# Interface mutations in a minibinder against an AbiEi antitoxin C-terminal domain-containing protein

The starting design is a 63-residue minibinder that lays its first helix against a mostly helical surface of its target, an AbiEi antitoxin C-terminal domain-containing protein from Eubacteriales. All structures and changes in binding described here are computed, not measured.

Target sequence, possibly one domain of the protein: MPELEIIMKKYPNAILTLNSAFYYYGLTDTIPDHYYVATPKSNRKIEDVRVKQIYENSNAFEMGKTTIEYDGVDITIYNEERLLIELIRNKRKFSFDLYKEIISNYRKLIHKMDMTQIMEYAYELPKTNMVMETIRLEIL

Starting design: MTKEQRKRLLIAFFDYLMAQLEIFKNKDKLAKGDKGAIKRIEKLEKEEVKAKRQLEKEIRKVQ

Predicted starting complex, target first:
């Protein structure tokens, strides 16, 4: 059983985000150092060296949750629109080169994305104005 | 359509959606008792009309 499938089965209420999610969508060629998973703030700490746990407010935790197939494994992951918000509002968690690579790939993709959904997510998540301005100036 | 035309169209669409989102936010605030939202909504509705007209202009350029 692939390690990714083991992680998804072991943590069925977690949602893949950040570095690992960008990699699974092909938005970066940088192999993630951990499985980055979102859980609600009410959840206990995941004691697993393979996992980097990201706590999300309960009201925002489910926004953009979806399932995709990666190498024959169904993974629970944020959609590309939610992940754009996560990229920008978590900019300091990425090296400059990694952030720039992902921004560049979003720039190629943005005309195919659901702009209404991006704005709805930005409204419901922290740093709304900074996120919107960054999209307008650096992605569009 | 050229890259520049696509970029202008996308920005115009983004600006129109921004106006709609701001109106939605202020209608919610009004429902929660923020009466200052009335004047903000009136201003934003004018901005929405301008943004919609700009979007229509960019659409016509690529037809």
């Amino acid at each position: 059983m692939p390690e990714l499938e083991i992680i998804m089965k072991k943590y069925p209420n977690a949602i893949l985000t950040l570095n690992s999610a960008f990699y699974y969508y092909g938005l970066t060629d940088t192999i993630p150092d951990h499985y980055y998973v979102a859980t609600p703030k009410s959840n206990r700490k995941i004691e697993d060296v393979r996992v980097k746990q990201i706590y999300e407010n309960s009201n925002a935790f489910e926004m953009g949750k979806t399932t995709i197939e990666y190498d024959g494994v169904d993974i629970t992951i944020y959609n590309e629109e939610r992940l754009l918000i996560e990229l920008i509002r978590n900019k300091r968690k990425f090296s400059f080169d990694l952030y720039k690579e992902i921004i560049s790939n979003y720039r190629k993709l943005i005309h195919k994305m659901d702009m209404t959904q991006i704005m709805e997510y930005a409204y419901e998540l922290p740093k709304t104005n900074m996120v919107m301005e960054t999209i307008r100036l650096e992605i569009l | 359509m050229t890259k520049e035309q696509r970029k202008r169209l996308l920005i115009a669409f983004f600006d129109y959606l921004m106006a709609q989102l701001e109106i939605f936010k202020n209608k919610d605030k009004l429902a929660k008792g923020d009466k200052g939202a009335i004047k903000r909504i009136e201003k934003l509705e004018k901005e929405e009309v301008k943004a919609k007209r700009q979007l229509e202009k960019e659409i016509r350029k690529v037809q």

At the centre of the interface, binder Phe14 sits among target Met115, Met119, Met132, Ile135, Arg136 and Leu140, surrounded by binder Leu10, Ile11, Phe13, Leu17 and Met18. Binder Asp15 forms a salt bridge with target Arg136. The helix meets target His111 near its N-terminus and target Tyr123 farther along. Throughout, residues numbered above 100 belong to the target and all others to the binder. Each candidate is made from, and compared with, the current lead, which is initially the starting design.

## The hydrophobic centre and its flanks

F13W enlarges an aromatic side chain that rests on target Met115. Predicted affinity is flagged as lower. The variant cannot be placed on the target with confidence, so the cause is uncertain, although the indole may be too bulky for this position.

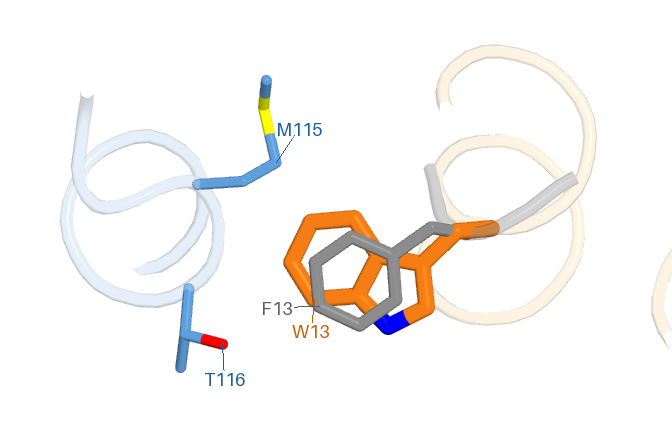
Close-up of F13W near target Met115 and Thr116, with the old side chain in gray, the new one in orange and target residues in blue. Each close-up shows one of several predicted models, with close polar atoms joined by dashes; some don't hold up in repeat predictions, and the text doesn't count them.

I11K puts a cation in place of a branched aliphatic residue that contacts target Leu140. In modelled binding, this candidate underperforms the current lead. No reliable bound arrangement emerges. Losing a nonpolar contact and adding positive charge near target Arg136 are both plausible costs.

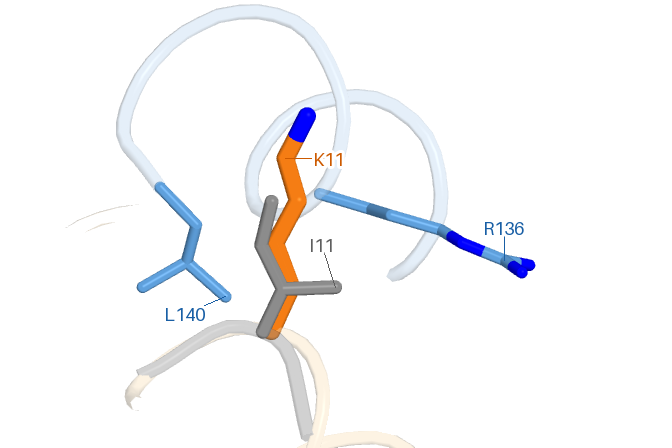
I11K beside target Arg136 and Leu140.

R6I/I11R/K25M changes residues that lie against target His111, Leu140 and Tyr123, respectively. Binding is expected to stay level, and the lead is unchanged. Ile6 only grazes His111, Met25 keeps the Tyr123 contact, and Arg11 lies against Arg136 despite their like charges. A cation at position 11 is thus tolerated in this combination, though gains and losses may be cancelling.

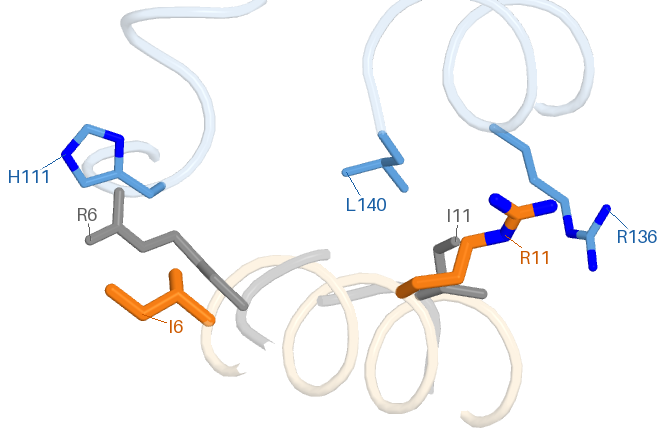
I11R and R6I with target His111, Arg136 and Leu140.

L17P replaces a leucine that spans target Met115 and Met119. The mutation pushes predicted binding downward, and the variant's contacts cannot be assigned reliably. Proline lacks the backbone amide hydrogen used in helical hydrogen bonding, so it probably distorts the helix as well as removing the leucine's packing.

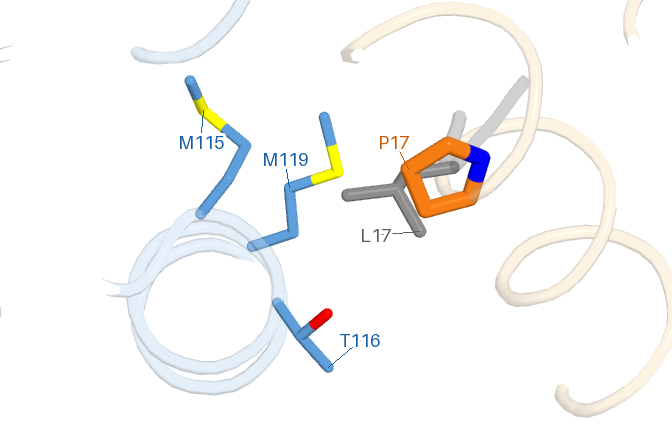
L17P, laid onto the earlier design's pose, with target Met115, Thr116 and Met119.

L17E exchanges the same methionine-facing leucine for an acid. It is predicted to yield a looser binder, again without a dependable placement. Glutamate is compatible with a helix, so the two results together suggest that the nonpolar side chain of Leu17 matters in itself.

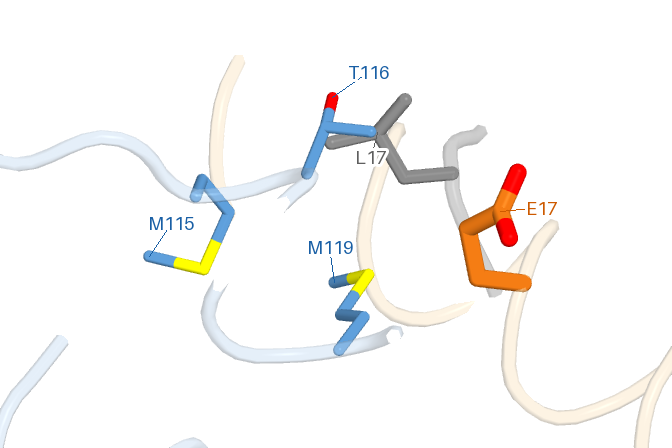
L17E with target Met115, Thr116 and Met119.

R6E/D15T/F24L alters the arginine against target His111, the aspartate paired with Arg136, and a phenylalanine that just brushes Tyr123. Computed affinity registers a drop, and the bound geometry is uncertain. Threonine cannot preserve the salt bridge, which may contribute, but none of the mutations is isolated.

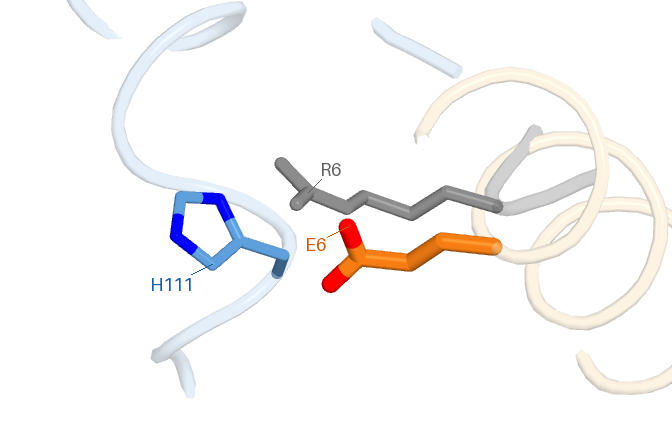
R6E next to target His111.

R6S/F14E/K25F replaces the central phenylalanine along with the residues touching target His111 and Tyr123. Its predicted binding falls far short of the current lead, and no trustworthy complex results. Burying a carboxylate among the target's methionines would be costly, making F14E the likeliest cause, although the other mutations may share in the loss.

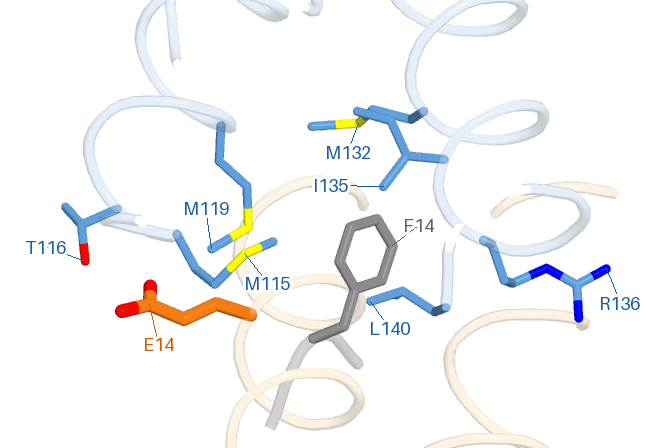
F14E among target Met115, Met119, Met132, Ile135, Arg136 and Leu140.

## The Tyr123 and Leu140 edges

E22Y places an aromatic ring where glutamate makes no persistent contact with the target. Binding is expected to increase greatly, and this candidate becomes the current lead. Tyr22 nestles against target Met119, Tyr123 and Thr128 and hydrogen-bonds to the Met119 backbone. Elsewhere, Ile11 gains contact with Arg136 and Lys29 with Tyr123, Leu21 trades Tyr123 for Glu120, and Phe13 leaves Met115. Tyrosine probably suits this site because its ring covers nonpolar surface while its hydroxyl can satisfy a backbone group, extending the interface through a previously idle position.

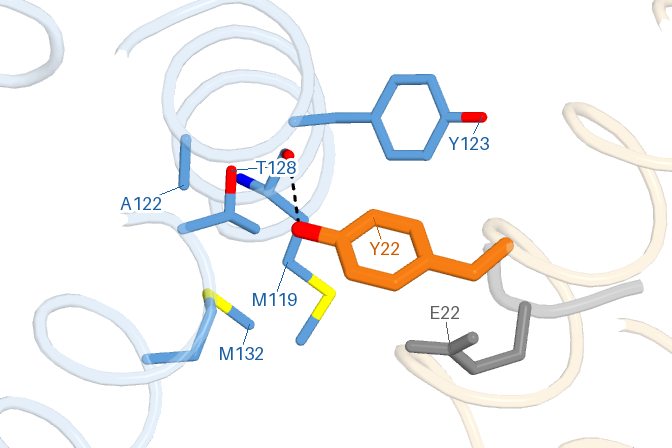
E22Y with target Met119, Ala122, Tyr123, Thr128 and Met132.

K7R keeps the positive charge of a lysine lying against target Leu140. It leaves predicted binding about where it was and is not retained at this step. Arg7 preserves the contact and adds a hydrogen bond to the Leu140 backbone. Competition with water at the edge of the interface may make that bond worth little.

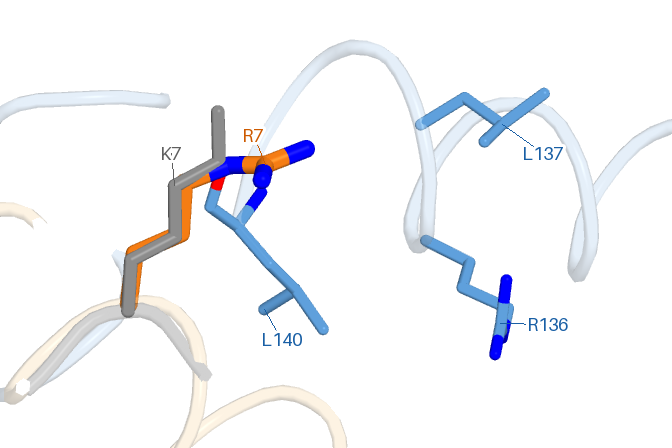
K7R near target Arg136, Leu137 and Leu140.

K25M, now on its own, removes the charge from a side chain resting on target Tyr123. It yields a tighter predicted binder and joins E22Y in the current lead. Met25 contacts both Tyr123 and Thr128, and the binder shifts. Arg6 and Leu10 gain contact with His111 and Phe13 returns to Met115, while Lys7 parts from Leu140, Ile11 from Arg136 and Phe14 from Met119. A flexible, nonpolar chain plausibly fits better beside the tyrosine ring, though the repositioning may also contribute. In R6I/I11R/K25M, the benefit may have been masked by the other mutations, or it may require Tyr22.

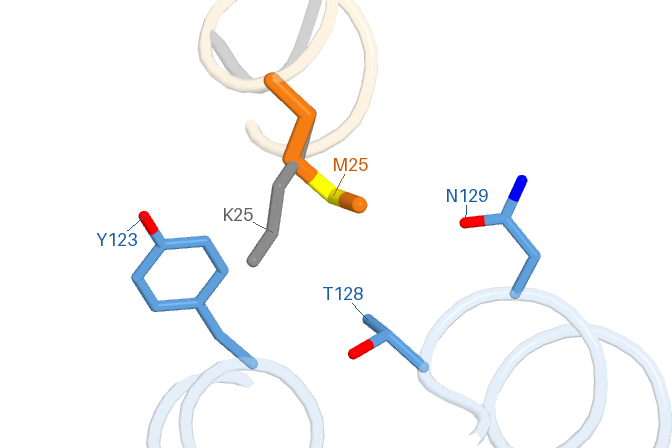
K25M, with the old binder laid onto the new pose, beside target Tyr123, Thr128 and Asn129.

K7R/M18A/F24R acts on a lead in which Lys7 scarcely reaches target Leu140, Met18 lies against Met132, and Phe24 rests on Tyr123. Predicted affinity is flagged as higher, and all three mutations are carried forward. Arg24 keeps the Tyr123 contact and forms a salt bridge with target Glu120, whereas Arg7 and Ala18 make only glancing contact. Phe14 regains Met119, Asp28 hydrogen-bonds to Tyr123, and Tyr22 settles against Met132, giving up a contact with Asn129 and a hydrogen bond to Glu133. Asp15 loses some packing against Arg136 but remains paired with it. The new salt bridge is an attractive explanation, yet the smaller Ala18 could also make room for its neighbours, so the credit cannot be divided.

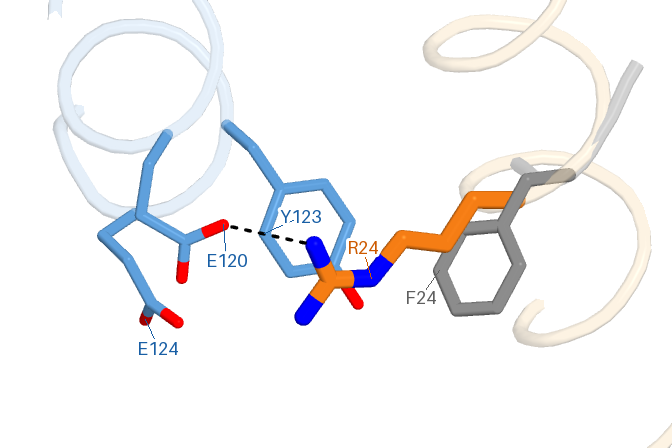
F24R with target Glu120, Tyr123 and Glu124.

## The surface around Met115, Met119 and Met132

F14V/A18M/D28F changes the central phenylalanine, the alanine that skims target Met119 and Met132, and the aspartate bonded to Tyr123. This candidate trails the current lead in modelled binding. Val14 still reaches Met115, Met119 and Leu140 but not Met132, Ile135 or Arg136. Met18 contacts Met132, Glu133 and Arg136, and Tyr22 recovers Asn129 and Glu133. Phe28 cannot keep the hydrogen bond and hardly meets Tyr123, while Leu10 and Leu17 both lose Met115 and Leu10 also loses His111. The added contacts apparently fail to offset the thinner hydrophobic centre and the missing bond.

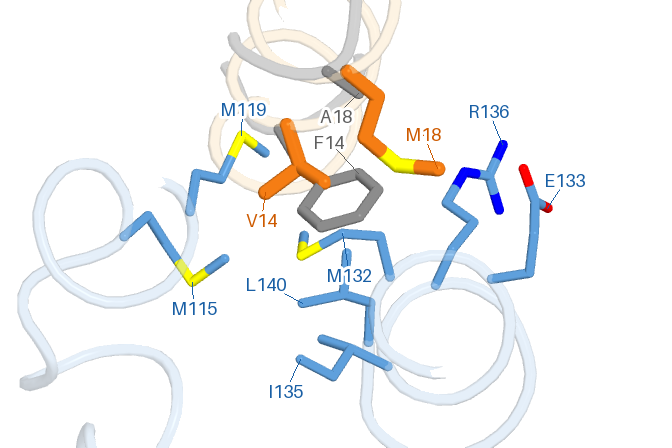
F14V and A18M with target Met115, Met119, Met132, Glu133, Ile135, Arg136 and Leu140.

F13L swaps the ring resting on target Met115 for an aliphatic chain. Binding is expected to remain level, so the lead keeps Phe13. Leu13 makes the same contact, which suggests that aromaticity is unnecessary here.

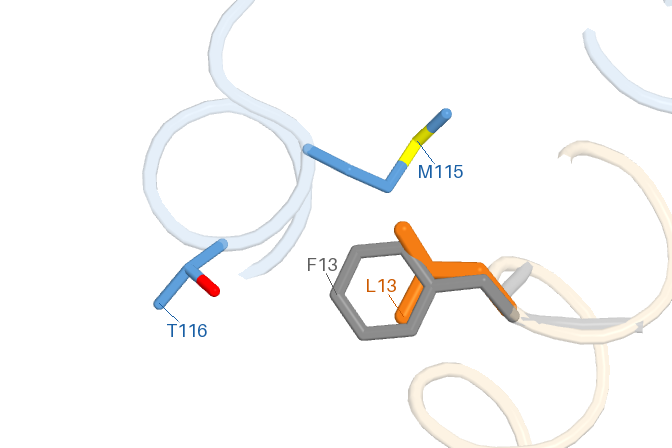
F13L beside target Met115 and Thr116.

K3E/R8G/F13R combines mutations at two positions that have no lasting target contact with another replacement of the ring on Met115. Together they move predicted binding neither up nor down to any real extent, and none is kept. Glu3 and Gly8 remain disengaged. Arg13 lies along Met115 and hydrogen-bonds to target Thr116, while Leu10 loses His111. The aliphatic part of arginine may supply the modest packing needed here, and its flexibility could let it fit where tryptophan seems not to.

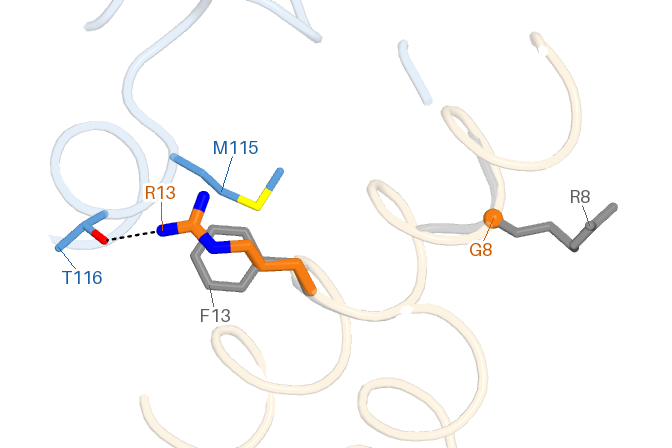
F13R and R8G, with target Met115 and Thr116.

A18G removes a methyl group that only lightly meets target Met119 and Met132. The result is a binder predicted to be equivalent to the current lead, which retains Ala18. Gly18 is similarly marginal to the interface, and Tyr22 gains a hydrogen bond to target Asn129. The methyl group appears to contribute little.

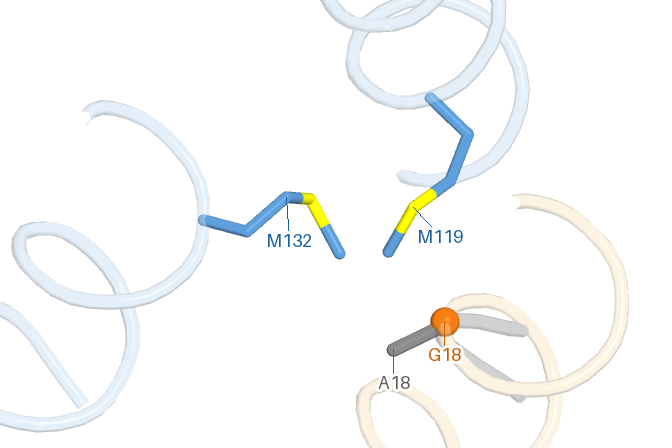
A18G near target Met119 and Met132.

F14M puts a flexible hydrophobic chain in place of the ring set among target Met115, Met119, Met132, Ile135, Arg136 and Leu140. Computed affinity registers a large drop, and the lead stands. Met14 touches the same residues, so the identity of its partners does not explain the loss. Elsewhere, Leu10 loses Ile110 and Met115 and Met25 loses Thr128, while Arg7 gains Leu140 and Tyr22 bonds to Asn129. The broad, rigid ring probably fills the site and steadies the helix in a way that methionine cannot, consistent with the losses in the candidates carrying valine or glutamate here.

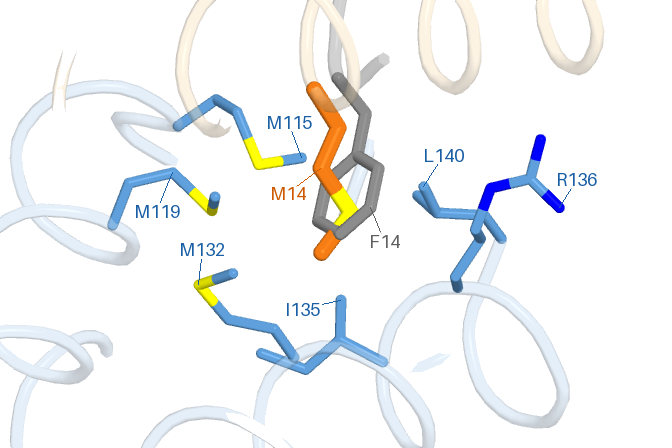
F14M among target Met115, Met119, Met132, Ile135, Arg136 and Leu140.

## The interface as a whole

The best design overall is K7R/M18A/E22Y/F24R/K25M. It is predicted to bind far better than the starting design, and its interface is modelled with confidence.

Final design: MTKEQRRRLLIAFFDYLAAQLYIRMNKDKLAKGDKGAIKRIEKLEKEEVKAKRQLEKEIRKVQ

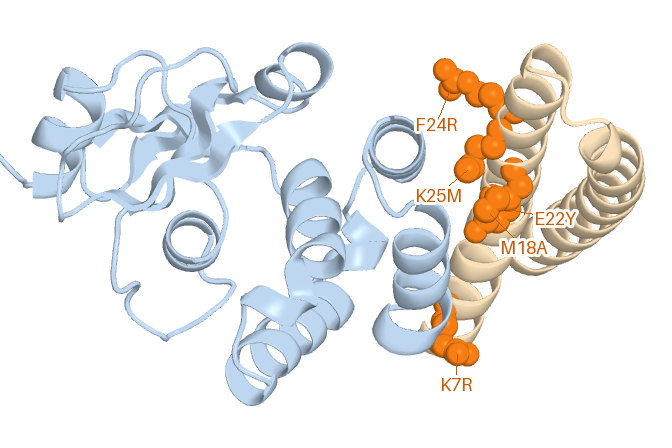
The whole final complex, with the target in pale blue, the binder in pale orange and the side chains that differ from the start as orange spheres.

The predictions favour a helix that presents a nonpolar face to the target's methionine-rich surface. Phenylalanine at position 14 anchors that face, supported by Leu17 on target Met115 and Met119, Leu10 and Ile11 toward Leu140, and Leu21 among Met119, Tyr123 and Met132. Near target Tyr123, the clearest preferences are for tyrosine at position 22 and methionine at position 25. Polar partners border these contacts, with Asp15 paired to Arg136, Arg24 to Glu120 and Asp28 to Tyr123, although the support for each comes only from combined mutations.

Position 13 accepts phenylalanine, leucine or, in combination, arginine. Position 18 can be very small, and position 7 takes lysine or arginine about equally. The predictions disfavour replacing the Phe14 ring, even with another hydrophobic side chain, as well as proline or glutamate at position 17, tryptophan at position 13, and lysine at position 11.